A helical minibinder against a restriction endonuclease specificity subunit

The starting design is a 64-residue minibinder that lays two helices and an N-terminal loop against subunit S of a bacterial restriction endonuclease, possibly a single domain of that protein. Nothing here rests on a binding experiment: all structures and outcomes are computed predictions.

Target sequence: GEIGELTSSKRIYLSDYVDDGIPFYRGKEISELKQKIQPKDILYISSQLYNEYKIRYGVPEINDILITAVGTLGNILVIKNKEPFYFKDGNLIWFKNIIFDSNFVAYLLEINKKGIELSAIGSSQKALTMVELKKLSFQFPSIAEQNKIASFLLLVDER

Starting binder sequence: SMPPAQMVELTQYLIDQALEMLAESDSPELIRETRDYLAWFRRKLAIYRVKRRRAEAAGGGASQ

The binder's Leu14, Gln17, Ala18 and Met21 in the first helix, and Tyr37 and Phe41 in the second, gather around the target's Phe152. On one side, the binder's N-terminal loop follows the target loop from Gln139 to Pro141, while binder Leu10 rests on target Phe104. Salt bridges flank the center, joining binder Glu24 to target Arg159 and binder Lys44 to target Glu145. Each candidate mutates the running best, initially this design, and is compared with it.

The first candidate carries Tyr37Ile in the binder's second helix, and predicted affinity falls sharply. The tyrosine lies across the target's Lys148, Ser151, Phe152 and Leu155, whereas the variant has no reliable placement. A shorter, branched side chain probably cannot cover this stretch of helix as a flat ring does.

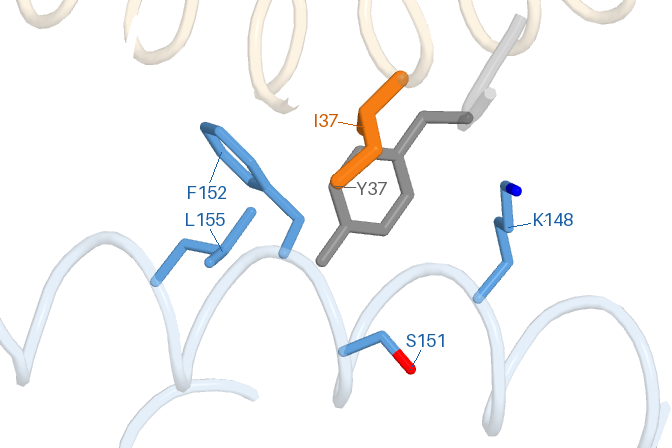
Tyr37Ile beside target Lys148, Ser151, Phe152 and Leu155, with the old side chain in gray, the new one in orange and the target's residues in blue. Dashes in these pictures mark polar contacts in a single prediction; the text goes by what most predictions agree on, which may be fewer bonds.

The combination of Val8Ile, Leu10Met and Leu30Phe is predicted to stabilize the complex greatly. Position 8 makes no lasting target contact with either side chain. Met10 keeps the leucine's contact with target Phe104 and adds Tyr107, while Phe30, in the second helix, keeps target Leu155 and adds Arg159. Binder Met2 stops packing on target Phe140 but retains their backbone hydrogen bond. A flexible methionine among aromatic rings and a ring against an arginine are both plausible gains, though neither is tested alone. All three mutations enter the running best.

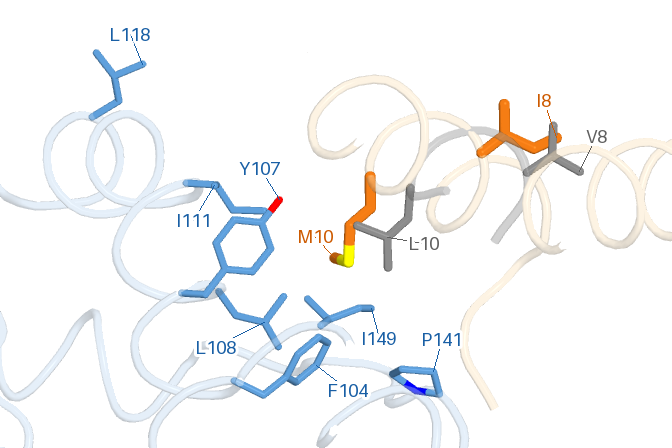
Leu10Met and Val8Ile, with target residues including Phe104, Tyr107, Leu108 and Ile111.

With Phe41Tyr in the second helix, predicted affinity drops steeply. The phenylalanine packs against target Phe152, and the tyrosine variant cannot be positioned with confidence. The only addition is a hydroxyl, which may lack room or a hydrogen-bond partner in this nonpolar setting.

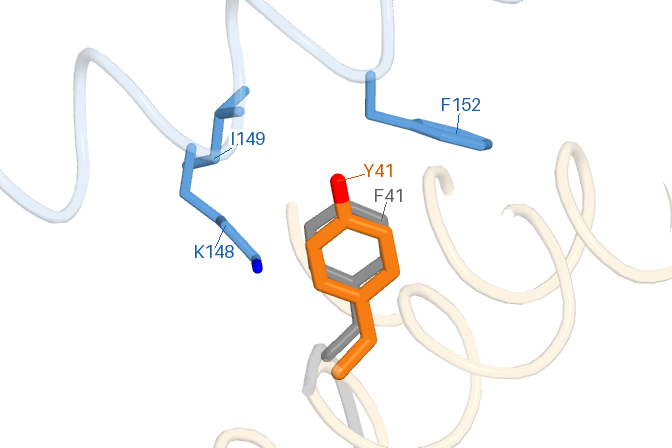
Phe41Tyr with target Lys148, Ile149 and Phe152.

Ser1Glu, Ala18Gly and Tyr48Phe together are strongly disfavored by the calculation. The binder's first residue only grazes target Gln139 and Phe140, before and after. Gly18 gives up most of the alanine's contact with target Phe152, and Phe48, lacking the hydroxyl, loses the hydrogen bond and most of the packing with target Glu145. Either loss could matter, as could glycine's tendency to loosen a helix.

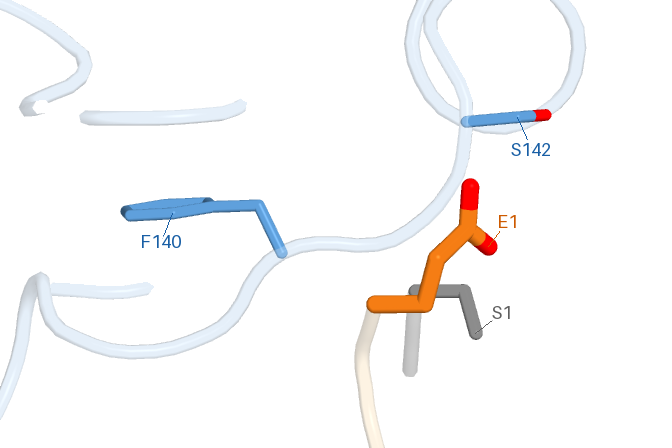
Ser1Glu near target Phe140 and Ser142.

Met21Val, in the first helix, leaves predicted affinity essentially unchanged. Methionine reaches the target's Phe152, Leu155, Val156 and Arg159, while valine reaches only Val156, and binder Tyr37 also loses contact with Leu155. The methionine's broad reach thus seems dispensable, but with no gain from replacing it, it stays.

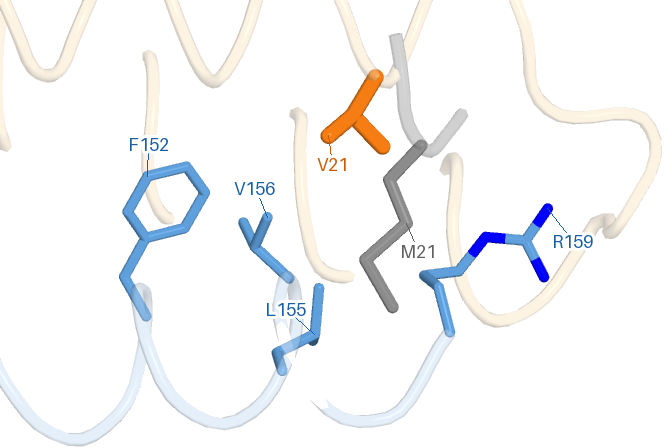
Met21Val with target Phe152, Leu155, Val156 and Arg159.

A candidate combining Gln17Ser, Ala18Val and Tyr37His is predicted to destabilize the complex severely. All three original residues touch target Phe152, and no dependable arrangement emerges without them. Serine shortens one contact, valine may crowd the space that alanine fills, and histidine offers a smaller ring, but this candidate cannot separate their effects.

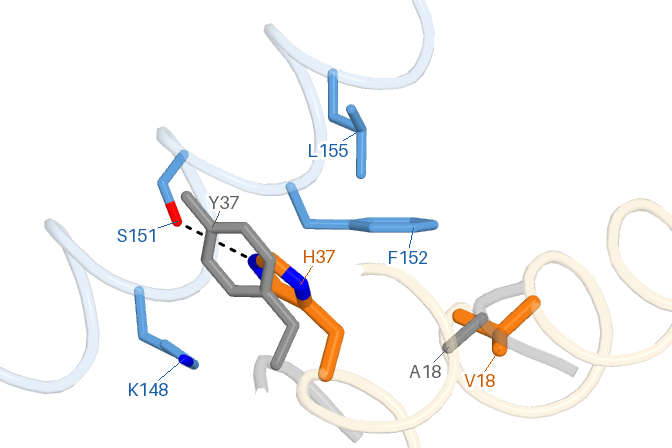
Tyr37His and Ala18Val with target Lys148, Ser151, Phe152 and Leu155.

In the N-terminal loop, Met2Lys lowers predicted affinity substantially. Methionine packs on the target's Gln139 and Pro141, and its backbone hydrogen-bonds to Phe140. Lysine merely brushes target Phe138, Phe140 and Pro141, and that bond disappears. New contacts from binder Gln6 to target Gln139 and from binder Met10 to target Leu108 do not compensate. The nonpolar side chain probably helps hold the two backbones together.

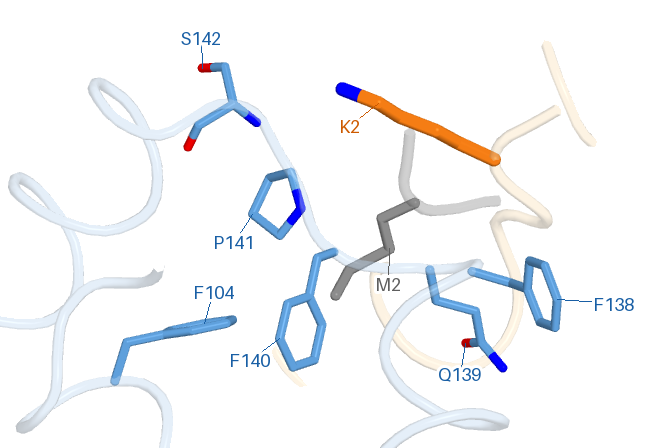
Met2Lys with target Phe104 and the stretch from Phe138 to Ser142.

Met10Glu is heavily disfavored by the calculation. Methionine lies against the target's Phe104 and Tyr107, and with glutamate the binder's position becomes uncertain. A carboxylate here would likely have to shed water without finding a countercharge.

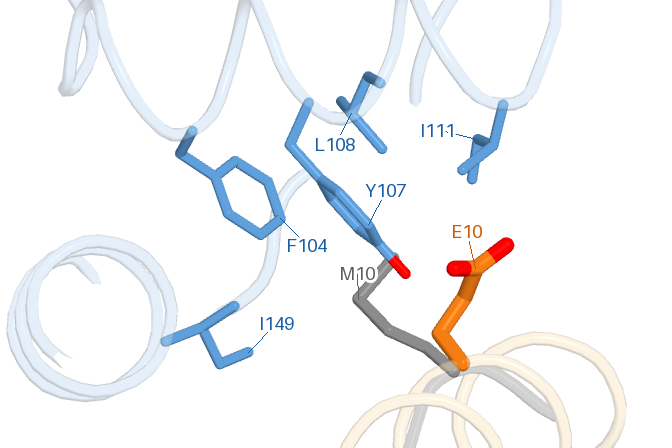
Met10Glu, laid onto the earlier design's pose, with target Phe104, Tyr107, Leu108, Ile111 and Ile149.

Tyr37Trp brings a large fall in predicted affinity. The tyrosine's packing along the target helix from Lys148 to Leu155 gives way to a complex that cannot be modelled reliably. Aromatic character alone appears insufficient, perhaps because the larger indole fits less well.

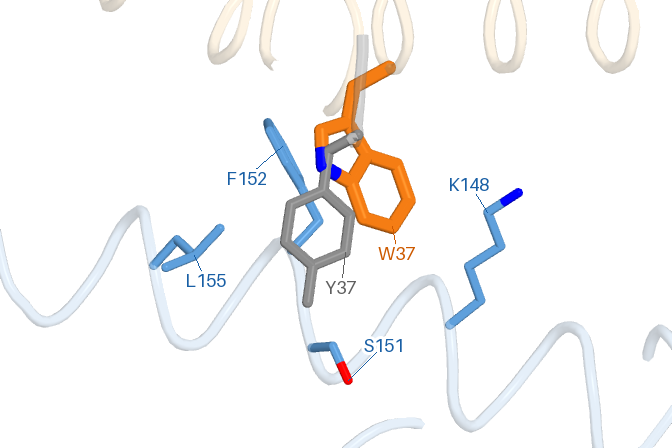
Tyr37Trp with target Lys148, Ser151, Phe152 and Leu155.

When the second helix carries Trp40Gln, the complex is predicted to be far less stable. Tryptophan packs against both Glu145 and Lys148 of the target. Glutamine still touches Lys148, and even hydrogen-bonds to it, but loses Glu145. An exposed hydrogen bond seems a poor exchange for a broad ring covering two long side chains.

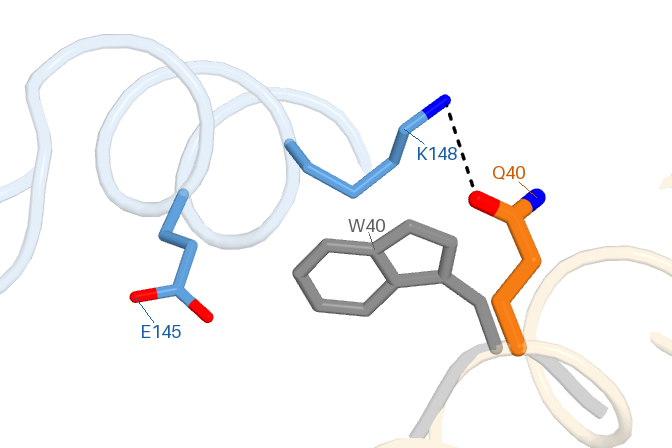
Trp40Gln with target Glu145 and Lys148.

Predicted affinity falls a long way with Tyr37Glu. Although the target's Lys148 is among the tyrosine's neighbors and could in principle pair with an acid, no trustworthy binding arrangement results. Losing the ring and placing a charge near target Phe152 and Leu155 probably outweigh any attraction.

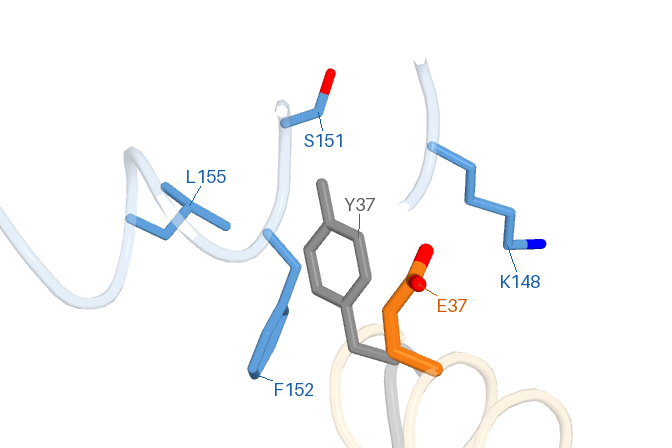
Tyr37Glu with target Lys148, Ser151, Phe152 and Leu155.

The calculation is roughly indifferent to Gln12Glu, Met21Val and Tyr37His together. Position 12 has no consistent target contact in either form, and Val21 trades the methionine's broad packing for a faint touch on target Val156. His37 loses target Leu155 but packs on Lys148 and Phe152 and hydrogen-bonds to Ser151. A small polar ring can therefore serve in this setting, which suggests that Gln17Ser or Ala18Val contributed to the earlier loss with histidine. The running best is unchanged.

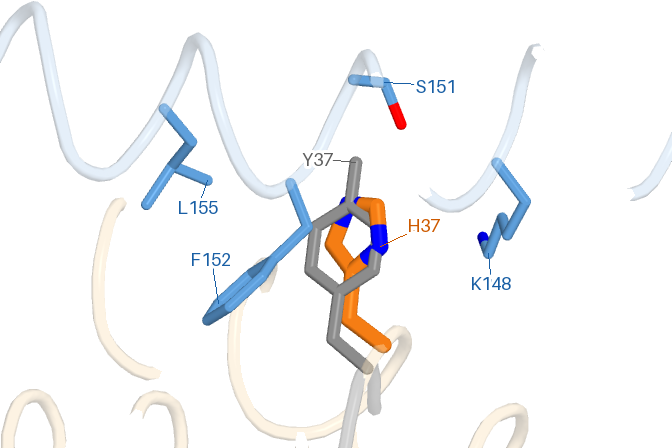
Tyr37His with target Lys148, Ser151, Phe152 and Leu155.

Leu14Ala, Tyr37Phe and Phe41Pro are jointly predicted to destabilize the complex markedly. Leu14 normally meets the target's Ile149, Phe152 and Leu153, and the two rings also press on Phe152; the variant finds no convincing placement. Alanine removes nonpolar bulk and proline may disrupt the second helix, so the result says little about phenylalanine at 37 itself.

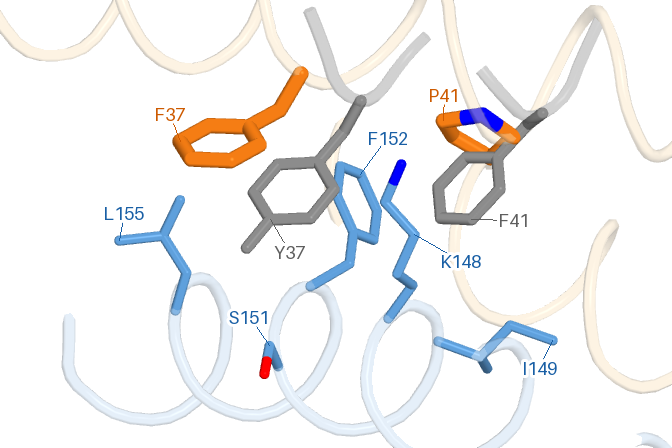
Tyr37Phe and Phe41Pro with target Lys148, Ile149, Ser151, Phe152 and Leu155.

With Ser1Asp, Tyr37Trp and Trp40Glu, predicted affinity again falls far. Asp1 skims the target loop much as serine does, now including Ser142. Trp37 here packs on target Lys148, Ser151 and Phe152 but misses Leu155. Glu40 replaces the tryptophan's packing with a salt bridge to Lys148, and binder Lys44 ends up near that same positive charge. The salt bridge does not rescue a combination that includes a mutation already disfavored alone.

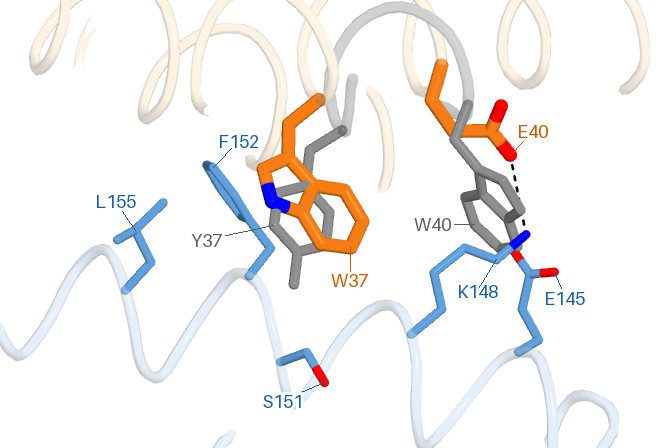
Tyr37Trp and Trp40Glu with target Glu145, Lys148, Ser151, Phe152 and Leu155.

The calculation strongly disfavors Pro3Ala in the N-terminal loop. Proline packs on target Gln139, and the alanine variant has no well-defined position on the target. That modest contact hardly explains so large an effect; proline's rigidity may also prepare the loop for backbone pairing.

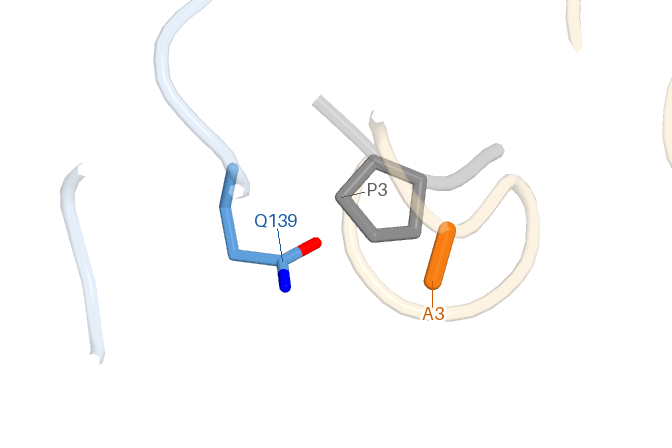
Pro3Ala with target Gln139.

Met7Tyr, early in the first helix, is predicted to destabilize the complex considerably. Methionine rests on target Pro141, while the modelled placement with tyrosine is too uncertain to interpret. A rigid, bulky ring may not fit where a flexible chain does.

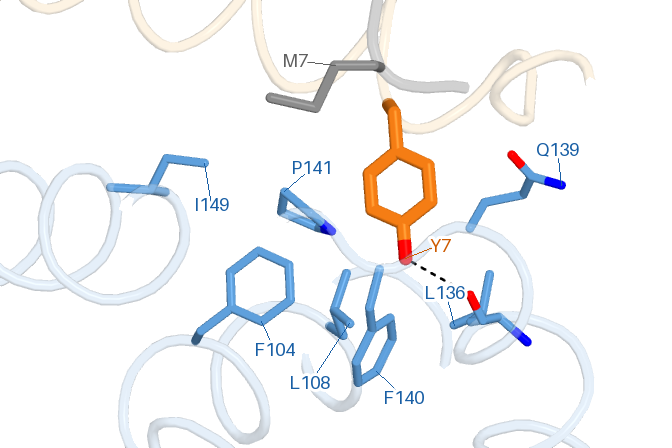
Met7Tyr with target residues including Phe104, Gln139, Phe140, Pro141 and Ile149.

With Tyr13Gln in the first helix, predicted affinity rises. In the running best the tyrosine packs on target Tyr107, which glutamine only brushes. Binder Gln17 gains contact with target Val156, while binder Leu14 loses target Leu153. These contacts do not clearly explain the gain, although removing the ring may let the helix settle differently. This candidate becomes the running best.

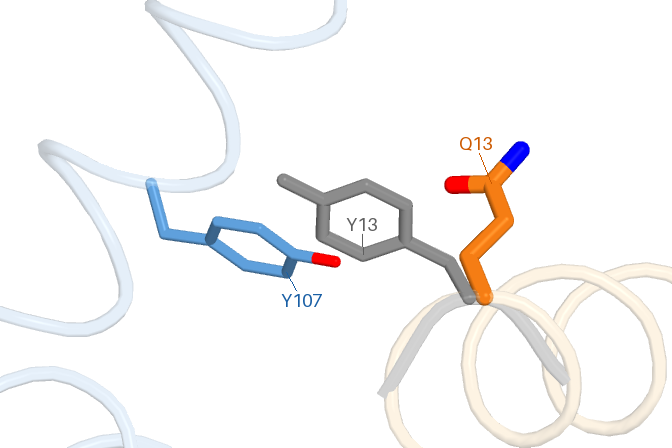
Tyr13Gln with target Tyr107.

The best design overall carries Val8Ile, Leu10Met, Tyr13Gln and Leu30Phe. Its interface is modelled with confidence, and its predicted affinity is far above that of the starting design.

Final binder sequence: SMPPAQMIEMTQQLIDQALEMLAESDSPEFIRETRDYLAWFRRKLAIYRVKRRRAEAAGGGASQ

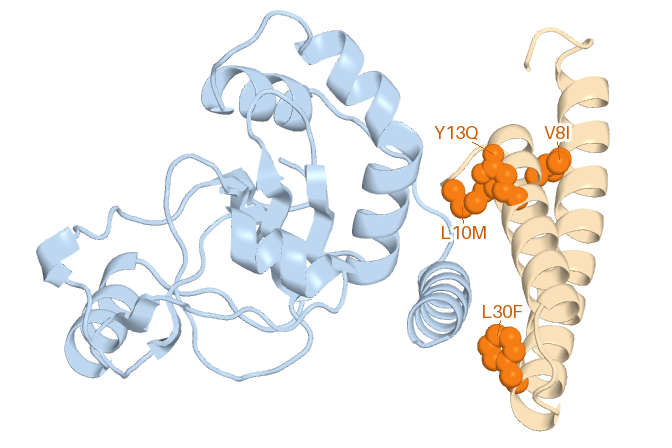
The whole final complex, with the target in pale blue, the binder in pale orange and the side chains that differ from the start as orange spheres.

The predictions favor a closely fitted, mostly nonpolar surface around the target's Phe152, with phenylalanine at binder position 41 and tyrosine at 37. Histidine is tolerated at 37 in one combination, whereas isoleucine, glutamate and tryptophan are disfavored. Leu14, Gln17 and Ala18 complete this center, though they are changed only in groups. Toward the target's Glu145 and Lys148, the calculation prefers tryptophan at 40 to a smaller polar residue, with binder Lys44 and Tyr48 supplying polar bonds to Glu145.

Along the target loop from Gln139 to Pro141, the predictions favor the binder's Met2, Pro3 and Met7, with the backbone hydrogen bond intact. Met10 against target Phe104 and Tyr107, and Phe30 against target Leu155 and Arg159, belong to the most favorable combination. Position 21 accepts a smaller nonpolar residue, and position 13 does better with glutamine than tyrosine. The changes to avoid, according to the calculation, are charge at 2, 10 or 37, extra bulk at 7 or 41, and giving up the broad ring at 40 for a single polar bond.